# Mutating a nanobody against a Rhodococcus IclR family regulator

The starting design is a nanobody modelled against a largely helical surface of an IclR family transcriptional regulator from an unclassified Rhodococcus.

Target sequence, possibly a single domain: MSIAHGSDESVPSAVVDRVALVVGVFRDHTRLTLTEVSRLTGIPRTSTLRMIERLVRLGWLRRVDGGYELGPSLAEIGALALYRAGLDASVTSLLSELHHSTGHIVHMGVLDGRDVLYLHKVGGTSEHGIMTRAGSRVPARSSTIGKAILSAAGVAHRIGDRGVAFGSCPTGFSCIGARVGLLAGAEVGISVTAPSGDIRFDRRDAAPVRMAAAAIGQYLSTVAPPSPR

Starting nanobody: QVQLVETGGGLVQPGGSLKLSCAASGSISNAFGMGWYRQAPGKQRELVATMLGKHFTISEDSVKGRFTISRDNAKNTVYLQMNSLKPEDTAVYYCNALYMRRGAQDYWGQGTQVTVSS

This is the structural model for those sequences.
């Protein structure tokens, strides 16, 4: 955690910080009541209610039975940010082809602090088998995407030599992850996941994810780098 | 089960051009990846350029801007256009097709020698 003072003196920083805090508690909770949001944020209940009502009007939250959930305007803003950073139809099409060709579940994720944030998933069973989805976070050190990104520091830039990591999930699944490169200035990786008997931890079974990661990485390097605005 | 036949290698002066061809006995649209690797004496085989899926190509950094991969689906043939050749491009160039049904299955051509020498 870092505290920074920047050039934000022309905008009330306390208001923006409080909004970020309220929205942020939904990272770990699908649905929260007013009381729960107030408790988790430490913001007094009456102030929390006023903020929630504004966020609902903006579509950043939505009112549901039993509380509040993240709203569609956040989904819109997030999708536009990813599309403009280069996560477009070409990239998602290649991820679908990787899934189609291997029969394996495909994830794409970005390193954010100590976590991998999943951006896209192709294939998979019901939530009962594989619980990850777009928006899910896992510790980077315990994910093959995170391991591949972290182990790639200082690796030569030859195609096919990008970091690859192998891992076994506790429920009888095996994963192979590979580093892609940068998306919007953050490190990105992809992985394939299948029942352990369907994936070997060798160069041959790693080749599809490694080559897809290299292709996406080169593609992203040829589109205009994202500019936060 | 897929046969790959390379042609177009040879001797060329620095700055020259060559076009390699790889004809496949089976449909290249069924391959997950199809393209070119090279191996210089005493070096590991390295990827040069390949086509992945429907929309992607990848190229080694040292050949970007100089080498272009393309295909002719009617002829089941993949090409590598090599321009501005340098002595360090000297290697045996291999065509590769990667199929993913029933696990990863690589098919390789016999290789064609490219020599860049003044």
């Amino acid at each position: 955690m870092s505290i920074a003072h920047g050039s934000d003196e022309s905008v009330p920083s306390a208001v923006v910080d409080r909004v970020a805090l309220v929205v942020g508690v939904f990272r770990d909770h699908t649905r929260l009541t007013l009381t729960e949001v107030s408790r988790l944020t430490g913001i007094p209940r009456t102030s929390t209610l006023r903020m929630i009502e504004r966020l609902v009007r903006l579509g950043w939250l939505r009112r549901v039975d039993g509380g509040y959930e993240l709203g569609p305007s956040l989904a819109e803003i997030g999708a536009l940010a990813l599309y403009r950073a280069g996560l477009d139809a070409s990239v998602t099409s290649l991820l679908s082809e990787l899934h189609h060709s291997t029969g394996h579940i495909v994830h794409m994720g970005v390193l954010d602090g100590r976590d991998v944030l999943y951006l896209h998933k192709v294939g998979g069973t019901s939530e009962h088998g594989i619980m990850t989805r777009a928006g899910s976070r896992v510790p980077a050190r315990s994910s093959t995407i995170g391991k591949a990104i972290l182990s790639a520091a200082g690796v030569a830039h030859r195609i096919g030599d990008r970091g690859v990591a192998f891992g076994s999930c506790p429920t009888g699944f095996s994963c192979i992850g590979a580093r892609v490169g940068l998306l919007a200035g953050a490190e990105v990786g992809i992985s394939v996941t299948a029942p352990s008997g369907d994936i070997r931890f060798d160069r041959r079974d790693a080749a599809p994810v490694r080559m897809a990661a290299a292709a996406i990485g080169q593609y992203l390097s040829t589109v205009a780098p994202p500019s936060p605005r | 089960q897929v046969q790959l036949v390379e042609t177009g290698g040879g001797l060329v002066q620095p700055g020259g051009s060559l076009k390699l061809s790889c004809a496949a006995s089976g449909s290249i649209s069924n391959a997950f990846g199809m393209g070119w690797y090279r191996q210089a004496p005493g070096k590991q085989r390295e990827l040069v350029a390949t086509m992945l899926g429907k929309h992607f190509t990848i190229s080694e950094d040292s050949v970007k801007g100089r080498f272009t991969i393309s295909r002719d689906n009617a002829k089941n043939t993949v090409y590598l256009q090599m321009n501005s050749l340098k002595p360090e491009d000297t290697a045996v160039y291999y065509c590769n097709a990667l199929y993913m049904r029933r696990g990863a299955q690589d098919y390789w051509g016999q290789g064609t020698q490219v020599t860049v020498s003044s």

Numbering is sequential along each chain, rather than by an antibody scheme. The binder's CDR2 lays F56 among target residues including L94, A215 and Y219, and I58 against I159, A214 and A215. From CDR1, F32 meets target L94, L98 and P208. In CDR3, M100 rests on target S101 and P208, and A104 on R204.

All structures and outcomes here are computed predictions that have not been checked by experiment.

## A104E

Q: What does A104E do in CDR3?

A: It is predicted to be neutral and is not kept. The glutamate only grazes target R204, despite their opposite charges. Binder R102 gains a hydrogen bond to target G197 and a salt bridge with D198, without net benefit.

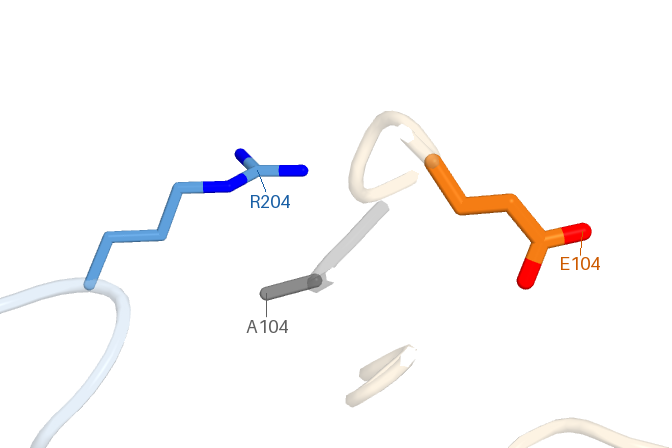
A104E near target R204, with the old side chain in gray overlaid on the new pose, the new one in orange and the target in blue. The close-ups each come from a single predicted structure, whose polar contacts are dashed; some don't hold up in repeat predictions, and the text doesn't count them.

## K54A+H55N

Q: How does K54A+H55N fare in CDR2?

A: Predicted affinity holds steady, and the starting design stays. Alanine loses lysine's packing against target E97 but retains the backbone hydrogen bond. Asparagine gives up a faint contact with target S93.

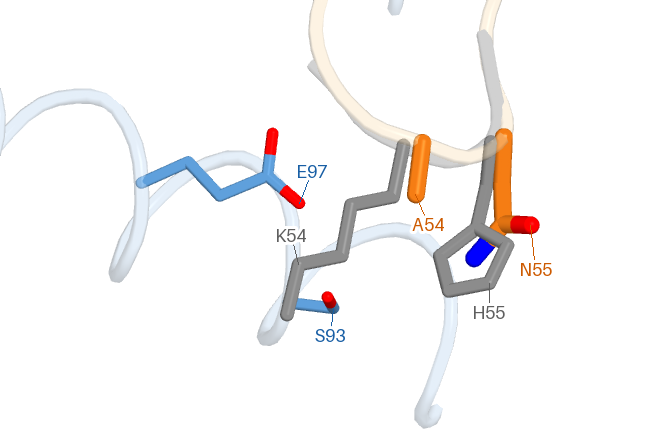
K54A+H55N with target S93 and E97.

## A104V

Q: What follows from the branched side chain of A104V?

A: This mutant far outperforms the start in silico and becomes the working design. Alanine met only target R204, whereas valine also reaches D205 and P208, probably filling space against that helix. Binder L52 and L98 gain contacts with target A212 and P208, respectively.

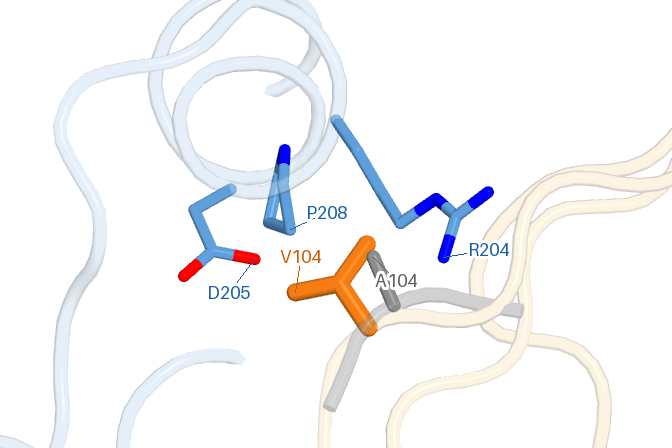
A104V with target R204, D205 and P208.

## I58L

Q: Does moving a methyl branch through I58L matter?

A: The mutation is predicted to be neutral and is set aside. Leucine trades target I159 for Q218 while still covering M211, A214 and A215, which may preserve enough nonpolar contact.

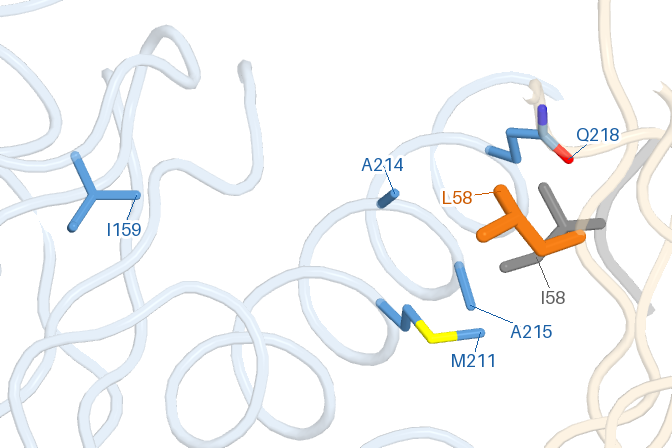
I58L with target I159, M211, A214, A215 and Q218.

## G53H

Q: What happens when G53H adds a side chain to CDR2?

A: Predicted affinity decreases sharply. Glycine only brushed target L94 and E97. Histidine presses against E97, and binder K54 loses its hydrogen bond and packing there, suggesting that the ring displaces the loop.

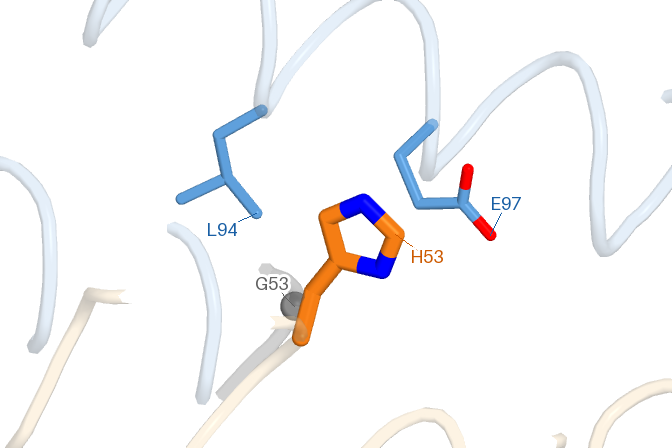
G53H with target L94 and E97.

## I58V+M100H

Q: How does I58V+M100H compare with the working design?

A: It underperforms in silico. Valine lets go of target I159 and M211 while picking up Q218. Methionine covered target L98, S101, T102 and P208, but the more polar histidine merely skims S101. Either mutation could be responsible.

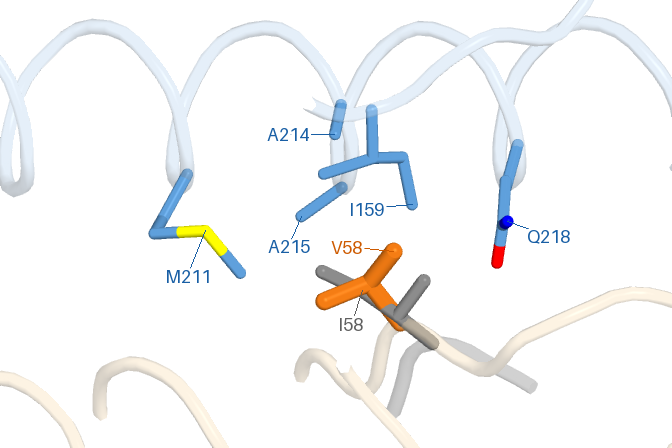
I58V with target I159, M211, A214, A215 and Q218.

## K54Q

Q: What comes of removing a charge with K54Q?

A: It is predicted to be deleterious. Glutamine keeps the backbone hydrogen bond to target E97 but loses the packing. Alanine did likewise without penalty in K54A+H55N, so the contacts leave this result unexplained.

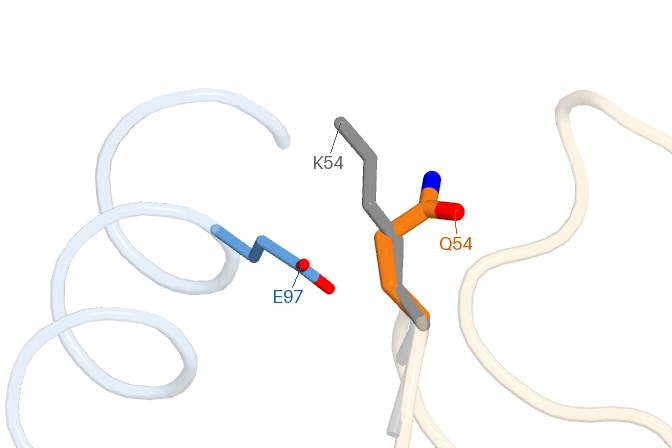
K54Q with target E97.

## H55K

Q: What comes of adding a charge with H55K?

A: Predicted affinity is essentially unchanged, so histidine stays. A glancing contact shifts from target S93 to S90, as might be expected at the interface's edge.

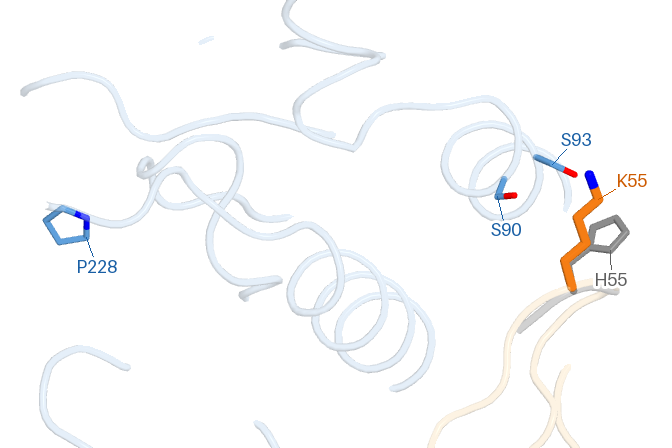
H55K with target S90, S93 and P228.

## F32L

Q: How does F32L fare in CDR1?

A: It underperforms by a wide margin in silico. In the working design, phenylalanine lies against target L94, E97 and L98, whereas leucine meets only P208. The broad ring probably spans a surface that leucine cannot.

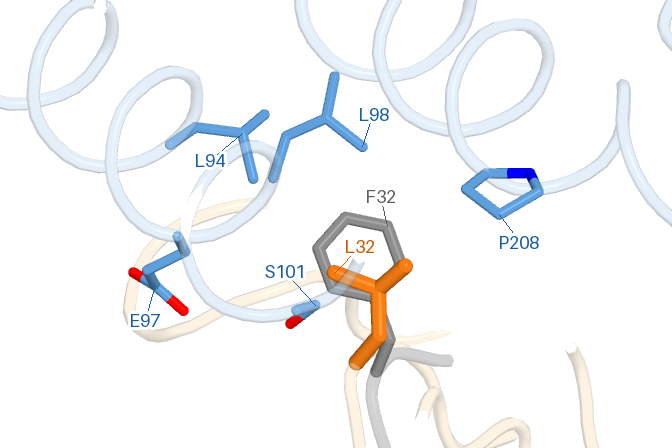
F32L with target L94, E97, L98, S101 and P208.

## T50V+D106Y

Q: What does T50V+D106Y do across CDR2 and CDR3?

A: The pair is predicted to be neutral and is not adopted. Valine rests on target M211 as threonine did. Tyrosine lies against target R204 and A207, where aspartate hardly reached R204, so added contact need not bring a gain.

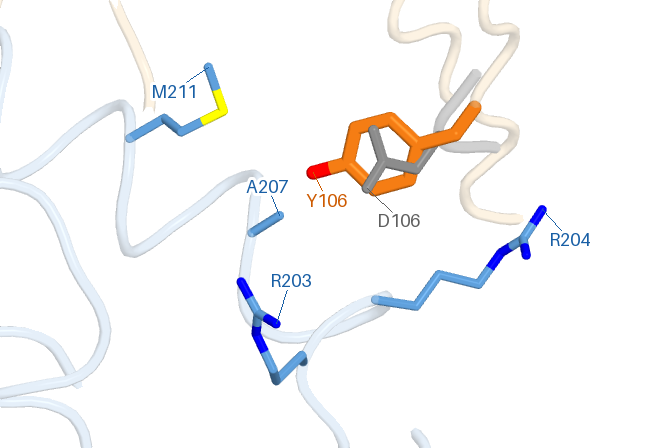
D106Y with target R203, R204, A207 and M211.

## F56V+V104D

Q: What is the effect of F56V+V104D?

A: Predicted affinity decreases steeply. Phenylalanine had covered target S90, L94, A215 and Y219, and valine R204, D205 and P208. The mutant cannot be placed reliably on the target, so the effects of ring loss and added charge cannot be traced.

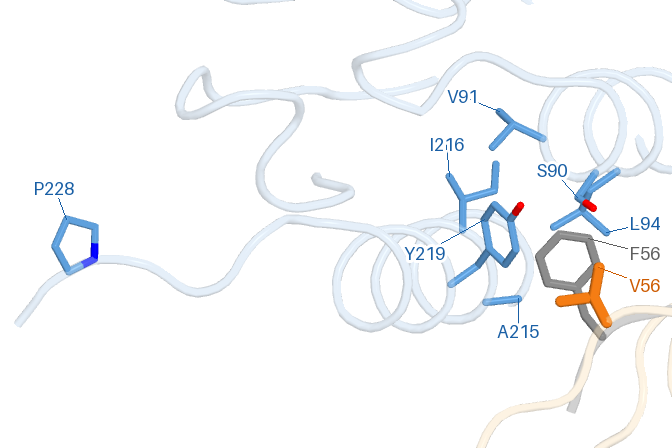
F56V with target residues including S90, L94, A215 and Y219.

## M100A

Q: What happens when M100A shortens a CDR3 side chain?

A: Predicted affinity increases, making this the working design. Alanine loses target L98 but keeps S101, T102 and P208. Target S101 gains a backbone-to-backbone hydrogen bond with binder R101 and contact with binder F32, perhaps because the loops settle closer.

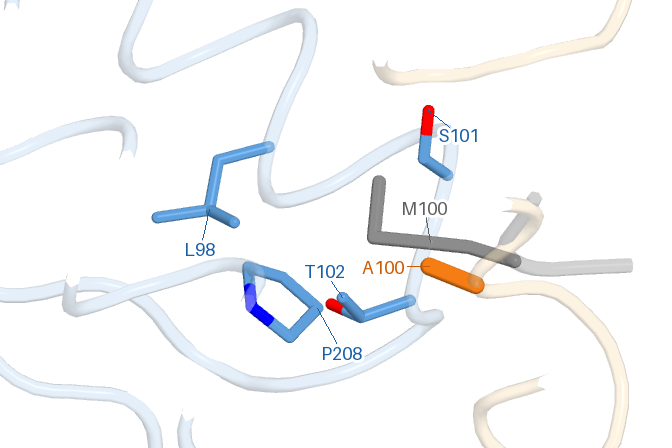
M100A with target L98, S101, T102 and P208.

## A100I+D106E

Q: How does A100I+D106E fare in the same loop?

A: It is predicted to be beneficial, and both mutations carry forward. Isoleucine meets the same target residues as alanine, possibly filling the site better, while glutamate gives up a salt bridge that aspartate had formed with target R204. Binder R101 exchanges its hydrogen bond to target S101 for packing, and binder L52 reaches target A215. Neither mutation can be credited alone.

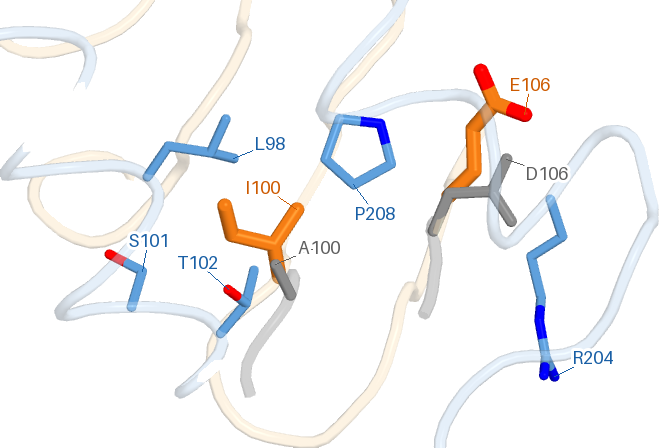
A100I+D106E with target L98, S101, T102, R204 and P208.

## I58W

Q: What does the large ring of I58W do?

A: It is predicted to be strongly deleterious. Tryptophan trades target I159 for Q218, as leucine did harmlessly, but binder K54 also loses its hydrogen bond to target E97. The bulk may shift CDR2, outweighing new contacts elsewhere.

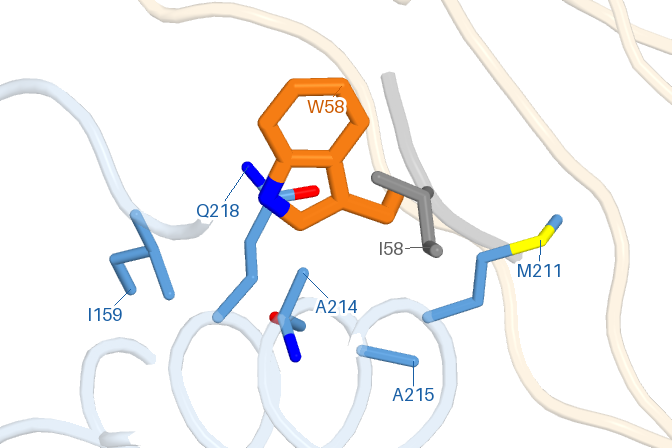
I58W with target I159, M211, A214, A215 and Q218.

## T50E+L52I

Q: Does T50E+L52I make a difference in CDR2?

A: It roughly matches the working design in silico and is not retained. Glutamate, like threonine here, scarcely meets target M211, and isoleucine preserves leucine's nonpolar contacts with M211 and A215.

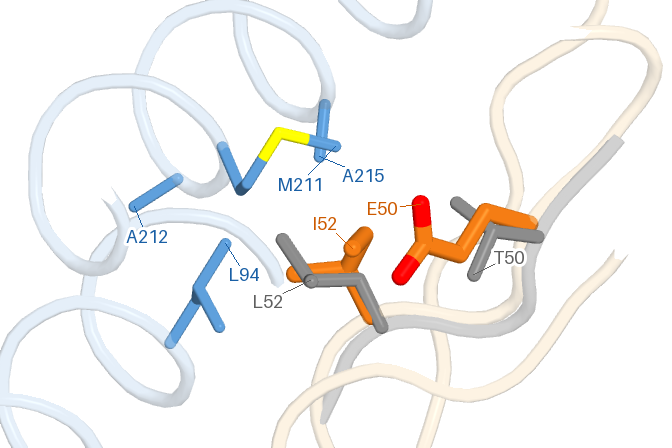
T50E+L52I with target L94, M211, A212 and A215.

## F56V

Q: What does F56V do by itself?

A: Predicted affinity decreases greatly. Valine keeps target L94 but loses S90, A215 and Y219, and binder K54's hydrogen bond to target E97 disappears. Valine seems too short to bridge the two helices.

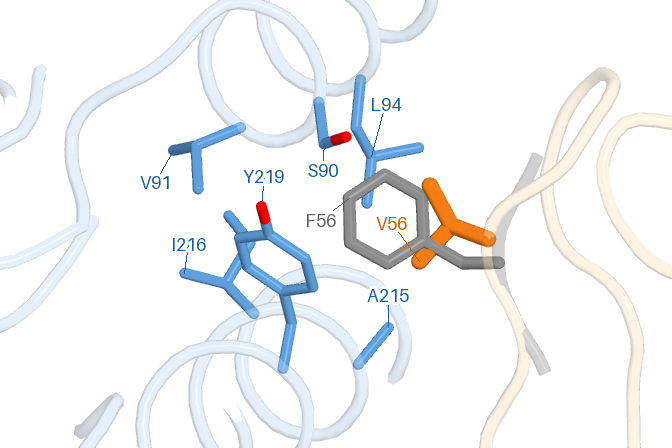
F56V with target S90, V91, L94, A215, I216 and Y219.

## R101P+V104A

Q: How does R101P+V104A fare in CDR3?

A: It underperforms in silico. Proline only brushes target S101, where arginine packed. Alanine keeps target P208 but replaces packing against R204 with a backbone hydrogen bond. Losing valine plausibly contributes, given the A104V result, though proline may also constrain the loop.

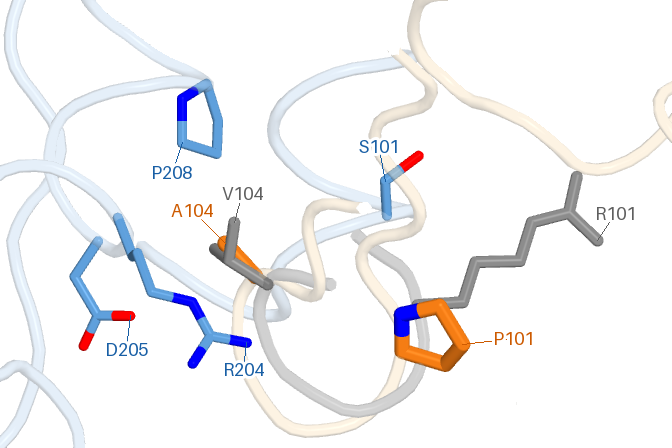
R101P+V104A with target S101, R204, D205 and P208.

## The final design

The best design overall is M100I+A104V+D106E, which far outperforms the start in silico and has a confidently modelled interface.

Final sequence: QVQLVETGGGLVQPGGSLKLSCAASGSISNAFGMGWYRQAPGKQRELVATMLGKHFTISEDSVKGRFTISRDNAKNTVYLQMNSLKPEDTAVYYCNALYIRRGVQEYWGQGTQVTVSS

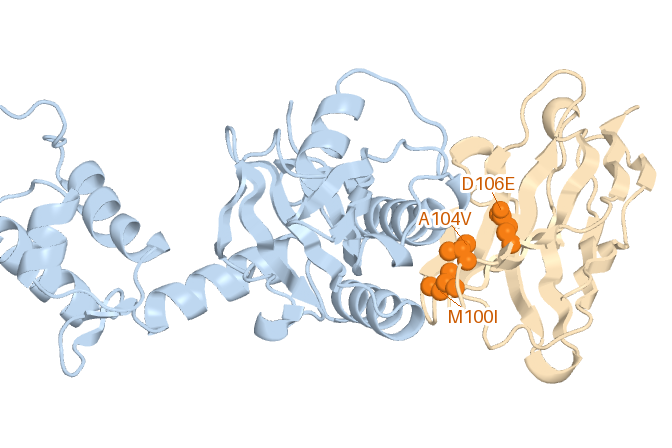
The final complex, with the target pale blue, the binder pale orange and the side chains of M100I+A104V+D106E as orange spheres.

## What this target wants from a binder

The predictions favor aromatic rings at binder positions 32 and 56, both against target L94, with F56 reaching across to A215 and Y219. They favor isoleucine or leucine at binder position 58, over target A214 and A215, and glycine at binder position 53, beside K54's backbone hydrogen bond to target E97.

In CDR3, they favor compact nonpolar side chains around target P208: valine at 104, and alanine or isoleucine at 100, the latter introduced only together with D106E. Binder positions 50, 55 and 106 appear more tolerant.

The mutations to avoid, by these predictions, are those that remove either aromatic ring, add bulk at 53 or 58, or put glutamine at 54. Histidine at 100, proline at 101, valine at 58 and aspartate at 104 are also suspect, though each appears only in a double mutant.